# A nanobody against YceD

The target was the large ribosomal RNA subunit accumulation protein YceD from Oxalobacteraceae.

Target sequence: MSNTIVDAFAFCRVGDQRDGVTPVAGLARLAAEAAMPDGEIRWSFHGGRHPKGYPQLSMAVEGEVSLVCQRCLLPFSYAFATQSLLLLANDETEADATEEALDDESIDVIVGSAALDLLQLAEDEALLAIPLSPRHPQCPGGAAIPAPEKPDSPFAVLHKLKK

Starting nanobody, numbered sequentially along the chain: QVQLQESGGGLVQAGGSLRLSCAASGSTLRLALTGWYRQAPGKEREFVAGILILGRTEYADSVKGRFTISRDNDTVYLQMNSLKPEDTAVYYCAALENVATGASDQTAYWGQGTQVTVSS

Modelled complex:
Amino acid sequence: MSNTIVDAFAFCRVGDQRDGVTPVAGLARLAAEAAMPDGEIRWSFHGGRHPKGYPQLSMAVEGEVSLVCQRCLLPFSYAFATQSLLLLANDETEADATEEALDDESIDVIVGSAALDLLQLAEDEALLAIPLSPRHPQCPGGAAIPAPEKPDSPFAVLHKLKK
Amino acid sequence: QVQLQESGGGLVQAGGSLRLSCAASGSTLRLALTGWYRQAPGKEREFVAGILILGRTEYADSVKGRFTISRDNDTVYLQMNSLKPEDTAVYYCAALENVATGASDQTAYWGQGTQVTVSS
């Protein structure tokens, strides 16, 4: 049972790190989106400082979640991997000012907390990774029962990349 | 905007080793997946190895046990051992900012390539 509640500013100041693997079943909001109570997310947080001096939190989340395909209504395994940079602000006014000054849409600014919930942030990121209308890459078409294949993994996209 | 630059290619005898590097430069750490590909003359480009941001890896069957992919911050390495003439190719690194099931048409960032030649 690792402690995933941290003082956000201290976490960034000392360059702290937390990582873990959490079952989807242990994440109430993500579990509510899941077709089945299986799957897990892997996550990592690293505190630091942006080159412009702002406290910075690096978040990486990988996951596999069962979702219901909105085309065929059968469950499928949805895999994702993301990395995000979050900057800390003392309040919403400062957060808005920092976002404007930074002019970088790839970085979000959040209000820091002495009791920042890292699991909640990881769950938020996973929820954002779920498409509004999830679908199989290729829905099962026939009544035939195919031999089982490995579910799509986050690596599947690399096998199909074109230059 | 991300730029990828490969290095470490060259000429090596069969059975030898090389270590390729793929250095990423740009503003953000949005590279969820980085991979190595290779293209031999007259052949289609093929996947070699990939690494996710949290360290999970996958290898093409033809290189399993001989190649090891690893990452240190913004640099991804491919350690290639027990090299064979069949490994001769231009090696490219490629990266994706995010990965999701069904994203087969995503535009990747690509490096310029580095030549690896394995002589018998």

All structures and outcomes here are computed predictions, and none was measured in an experiment.

## CDR2 and the target's strands

The first step was R56K. The binder's R56 formed salt bridges with the target's E62 and E64 and lay against F155 and the like-charged R42. The model suggested that R56K probably impaired binding. Lysine kept E64 and F155 but lost E62 and R42, although the binder's I53 gained a backbone hydrogen bond to E62. Arginine's broad guanidinium group may be better suited to spanning both carboxylates.

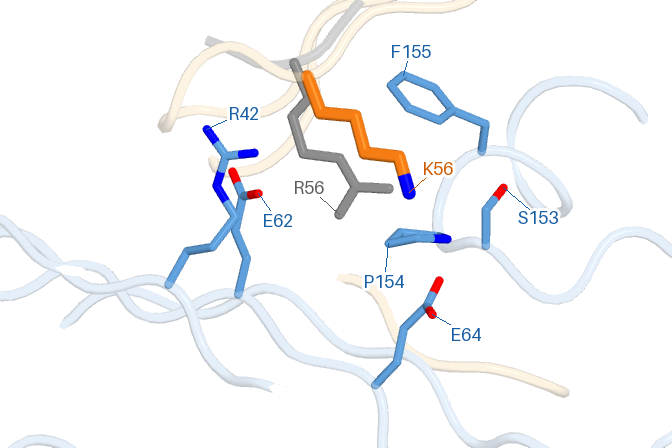
R56K near the target's R42, E62, E64 and F155, with the old side chain gray, the new one orange and target residues blue. These views use one predicted model apiece and draw its polar contacts as dashes; some don't hold up in repeat predictions, and the text doesn't count them.

L52E replaced a leucine nestled against the target's E62, P154 and F155. In the prediction, this variant seemed to bind far less strongly than the starting design. It could not be placed reliably on the target, so its contacts were unknown. A carboxylate would plausibly be unwelcome between nonpolar rings and another glutamate.

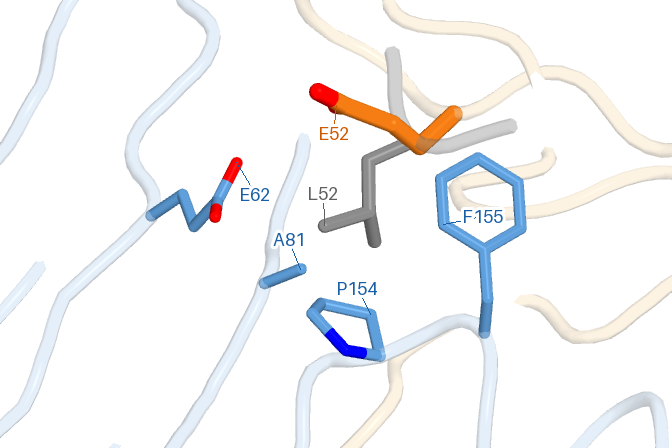
L52E with the target's E62, A81, P154 and F155.

## CDR1 and the loop around target D104

T28S shortened a threonine that only grazed the target's L85. Introduced into the binder, it left predicted affinity about the same and was not kept. Serine made no consistent contact, and the missing methyl group had probably contributed little.

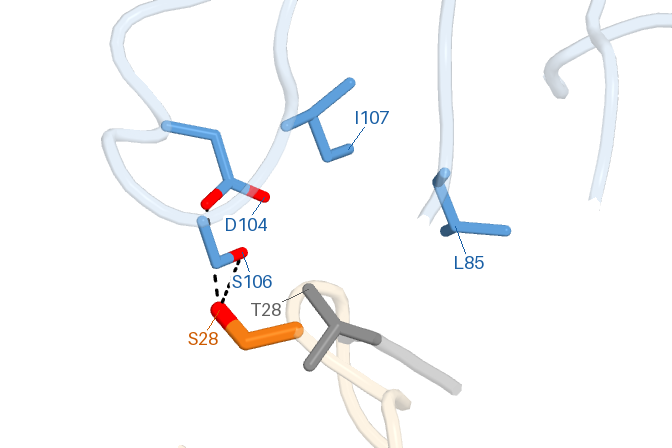
T28S near the target's L85, D104, S106 and I107.

Next came L29R, at a leucine resting on the target's Q83 and L85. Here the substitution raised predicted binding, and the variant became the best design so far. Arginine kept L85, reached I107, formed a salt bridge with D104 and hydrogen-bonded to S106. The backbones of binder residues 29 and 31 also bonded to Q83, while a few CDR3 contacts shifted. Arginine likely suited this site because its aliphatic stem could cover nonpolar surface while its tip reached the acidic loop.

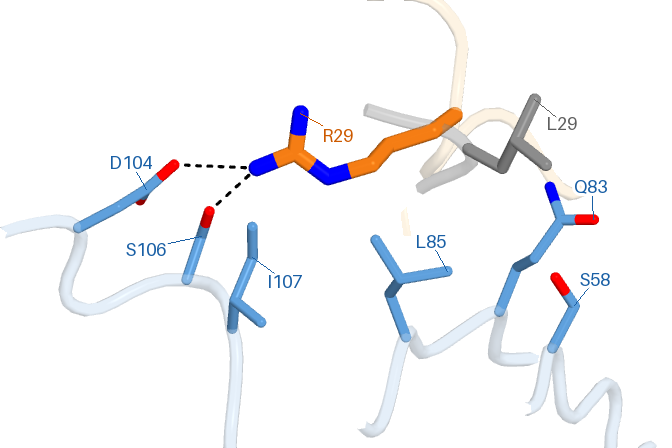
L29R with the target's Q83, L85, D104, S106 and I107.

## CDR3 between strand and helix

A108P changed an alanine that touched the target's L161. On this prediction, binding would be weaker than for the best design so far. Proline still met L161, and the binder's L96 regained a contact with V157, but its W110 lost L161 and K163, and its N98 lost a hydrogen bond to the Q83 backbone. Proline's constrained backbone may have distorted the base of CDR3.

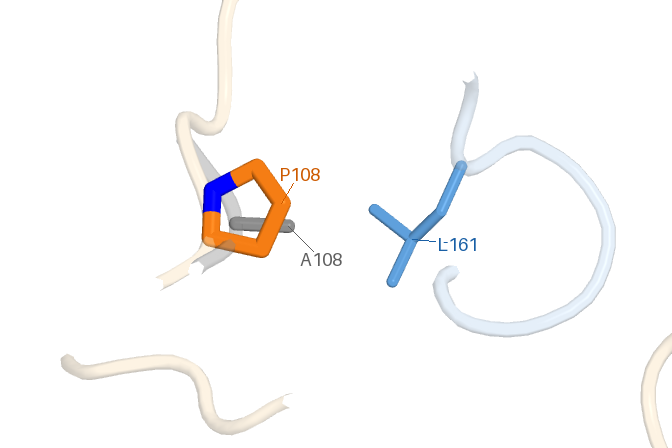
A108P beside the target's L161.

A100F put a large ring in place of an alanine lying against the target's Y78. Predicted affinity improved, and the substitution was carried forward with L29R. Phenylalanine lay against F80, T82 and A129 instead of Y78, apparently filling a largely nonpolar patch beyond alanine's reach.

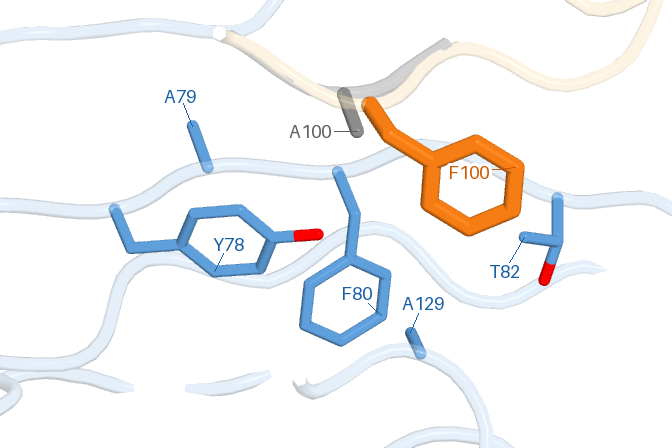
A100F with the target's Y78, F80, T82 and A129.

L96F enlarged a leucine that was then in contact with the target's L161. By the calculation, it probably made no difference to binding relative to the best design so far, and leucine stayed. The ring touched L158 as well as L161, so this surface seemed to accept either hydrophobic side chain without favoring the larger.

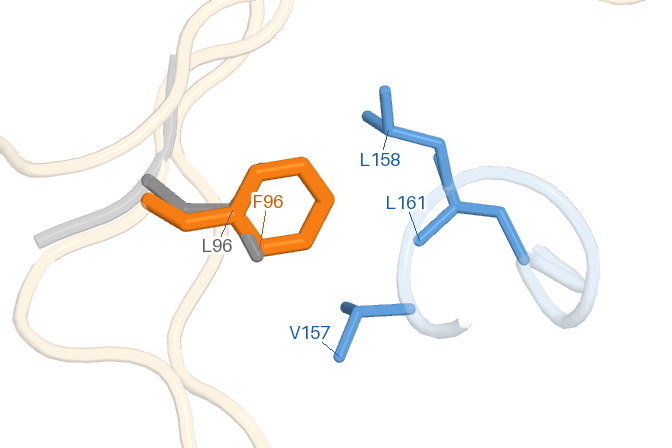
L96F with the target's V157, L158 and L161.

## Contacts along the strand bearing target A81 and Q83

R30P altered a CDR1 arginine that only brushed the target's Q83 and S106. The variant was predicted to bind about as strongly as the best design so far and was not adopted. Proline stayed in marginal contact with Q83. The binder's R29 traded its backbone hydrogen bond to Q83 for packing against that residue, and its V99 gained packing on A81. The side chain at position 30 seemed to matter little.

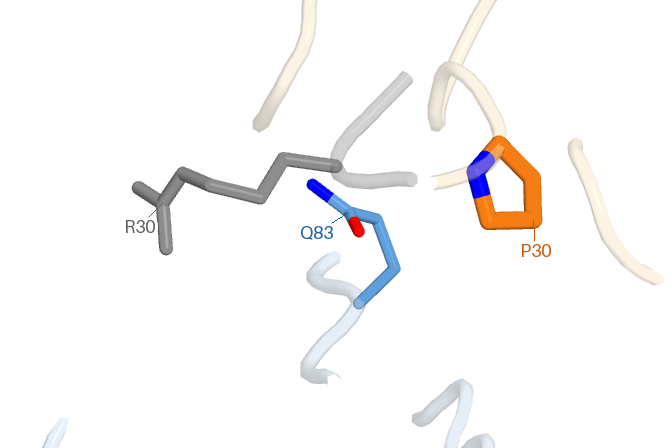
R30P near the target's Q83, with the old binder laid onto the new pose.

V99N changed a CDR3 valine that paired its backbone with the target's A81 and set its side chain against P154 and V157. This substitution cut predicted affinity sharply from that of the best design so far. Asparagine kept the backbone bond but now touched A129. The binder's F100 left T82 and A129 for A81, P154 and V157, and its T101 lost backbone pairing with A79. A polar amide was probably a poor fit for valine's hydrophobic seat, causing the loop to rearrange.

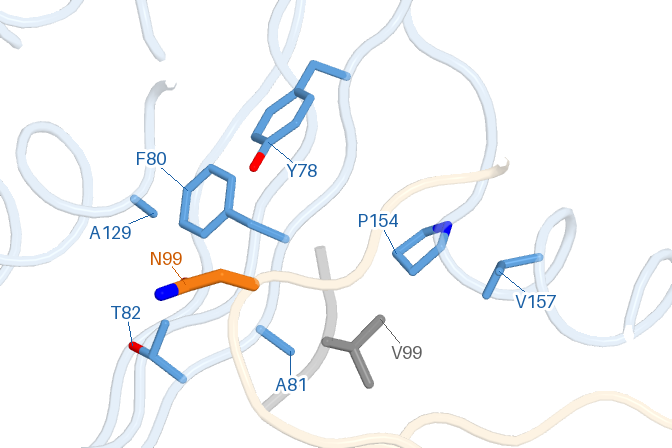
V99N with the target's A81, T82, A129, P154 and V157.

## The helix and tail around target L158

A108V returned to the alanine beside the target's L161. Here computed binding rose, and valine joined R29 and F100 in the best design so far. It still touched L161, while the binder's L96 gained L158. The contacts changed too little to explain this fully, but valine may have offered more nonpolar surface while favoring an extended backbone, without proline's constraints.

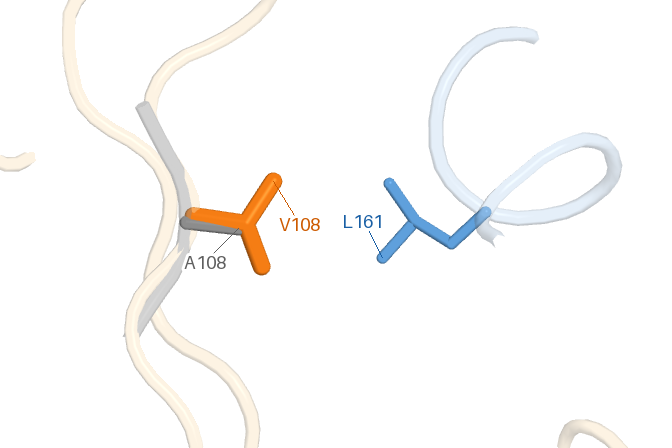
A108V beside the target's L161.

G35R added a long, charged side chain where the binder's glycine had scarcely met the target's L158. On this prediction, binding would be much weaker than for the best design so far. Arginine lay against L158 and H159 and hydrogen-bonded to the L158 backbone. However, the binder's Y37 and F47 both lost their packing on L158, and its L54 lost S44. Glycine had probably left room for L158 to settle against the framework aromatics.

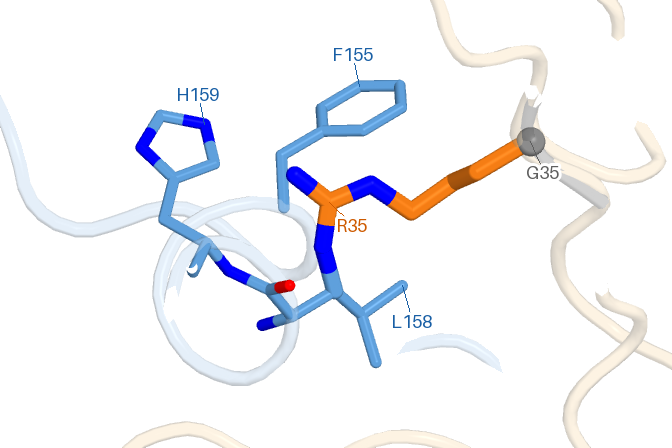
G35R with the target's F155, L158 and H159.

## CDR3 beside target T82

N98S shortened an asparagine that rested on the target's T82 and hydrogen-bonded to the backbone of Q83. Predicted affinity fell below that of the best design so far. Serine only skimmed A81 and T82, and the binder's L96 lost L158. The hydroxyl was presumably too short to replace the amide's bond to the strand.

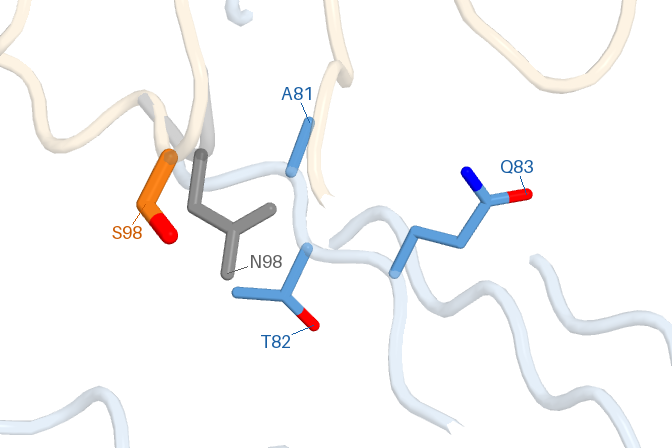
N98S with the target's A81, T82 and Q83.

F100L replaced the ring that covered the target's F80, T82 and A129. According to the model, it probably impaired binding severely, so the best design so far kept phenylalanine. Leucine retained only A129, and the binder's L96 again lost L158. Taken with the earlier alanine, this suggested that hydrophobicity alone was insufficient and that the patch needed the reach and flat face of a ring.

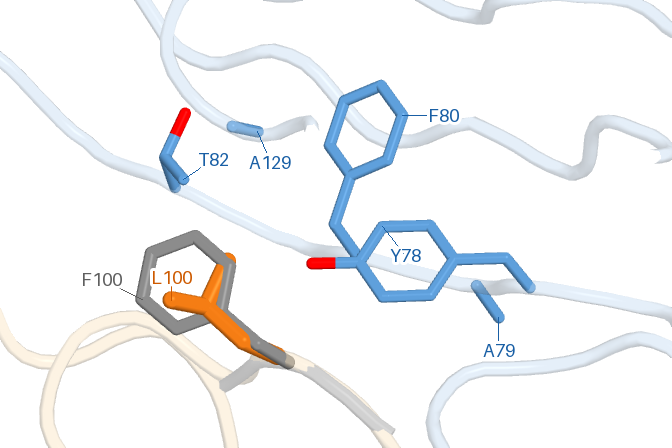
F100L with the target's Y78, F80, T82 and A129.

## Leucines facing the helix and the sheet

L52F revisited the CDR2 leucine between the target's E62, P154 and F155. The variant appeared, in the calculation, to bind far less strongly than the best design so far. Phenylalanine kept those neighbors and added A81, but the surrounding interface shifted. The binder's Y37 moved its hydrogen bond from the backbone of L158 to that of F155, its L33 exchanged L158 for P154, and its L31 lost the bond to Q83. Since glutamate had also fared badly, the site seemed to need both nonpolar character and leucine's size.

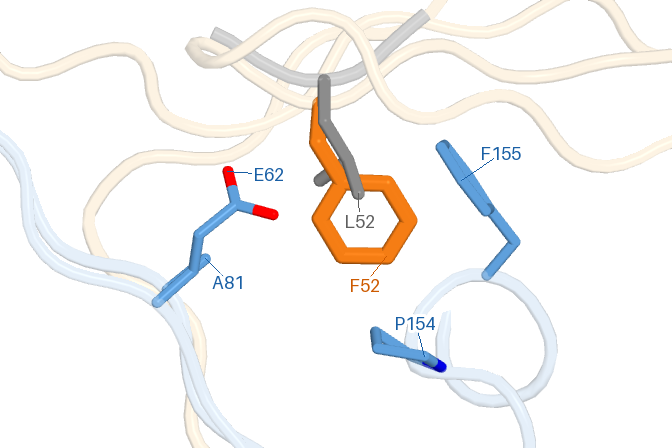
L52F with the target's E62, A81, P154 and F155.

L33W enlarged a CDR1 leucine lying on the target's F155 and L158. Once introduced, it reduced predicted affinity relative to the best design so far. Tryptophan kept only L158. The binder's Y37 gave up packing on L158 for H159, and its R29 and L31 lost their backbone bonds to Q83. The indole was probably too bulky to fit against the helix without displacing its neighbors.

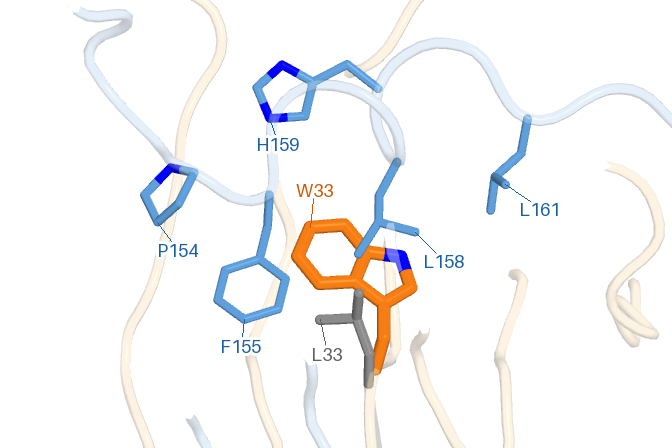
L33W with the target's F155, L158 and H159.

L54A trimmed a CDR2 leucine that spread across the target's R42, W43, S44, A60 and E62 and made a backbone hydrogen bond to E62. Here modelled binding dropped far below that of the best design so far. Alanine made only glancing contact with S44, A60 and E62, and the binder's R29 and L31 again lost their bonds to Q83. Leucine had likely anchored CDR2 on the sheet, helping to hold CDR1 in place too.

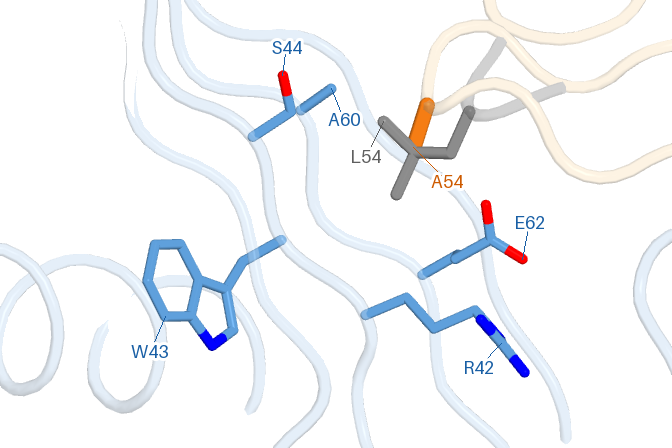
L54A with the target's R42, W43, S44, A60 and E62.

## What the target favored

The best design overall carried L29R, A100F and A108V. It was predicted to bind far better than the starting nanobody, with a confidently modelled interface.

Final sequence: QVQLQESGGGLVQAGGSLRLSCAASGSTRRLALTGWYRQAPGKEREFVAGILILGRTEYADSVKGRFTISRDNDTVYLQMNSLKPEDTAVYYCAALENVFTGASDQTVYWGQGTQVTVSS

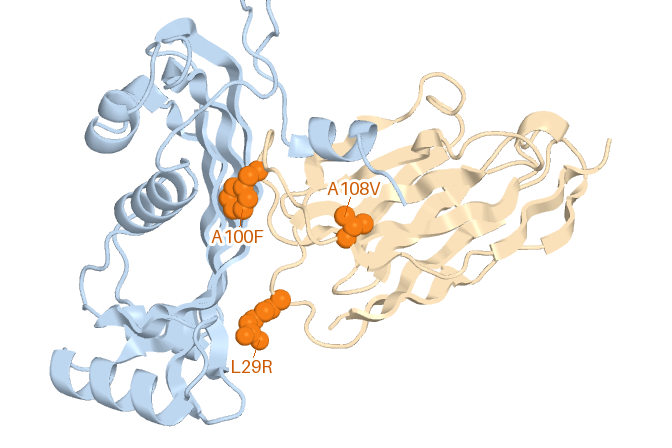
The whole final complex, with the target pale blue, the binder pale orange and side chains that differ from the start as orange spheres.

The predictions favored closely fitted hydrophobic side chains around the target's P154–L161 stretch: leucine at binder positions 33 and 52, valine at 99 and 108, and glycine at 35, leaving space for the binder's Y37 and F47 to meet L158. On the target's strands, they favored leucine at binder position 54, phenylalanine at 100 and asparagine at 98, with CDR3 pairing its backbone to the target's A79 and A81. Arginine was preferred beside the acidic patches, at binder position 29 for the target's D104 and at 56 for its E62 and E64. Binder positions 28, 30 and 96 tolerated the substitutions tried.

The changes to avoid, on these predictions, were extra bulk at binder positions 33, 35 and 52, charge or polarity at 52 and 99, smaller side chains at 54, 56, 98 and 100, and proline at 108. Added contacts did not reliably improve predicted binding, particularly when they came at the expense of the fit around the target's L158 or the hydrogen bonds to its Q83.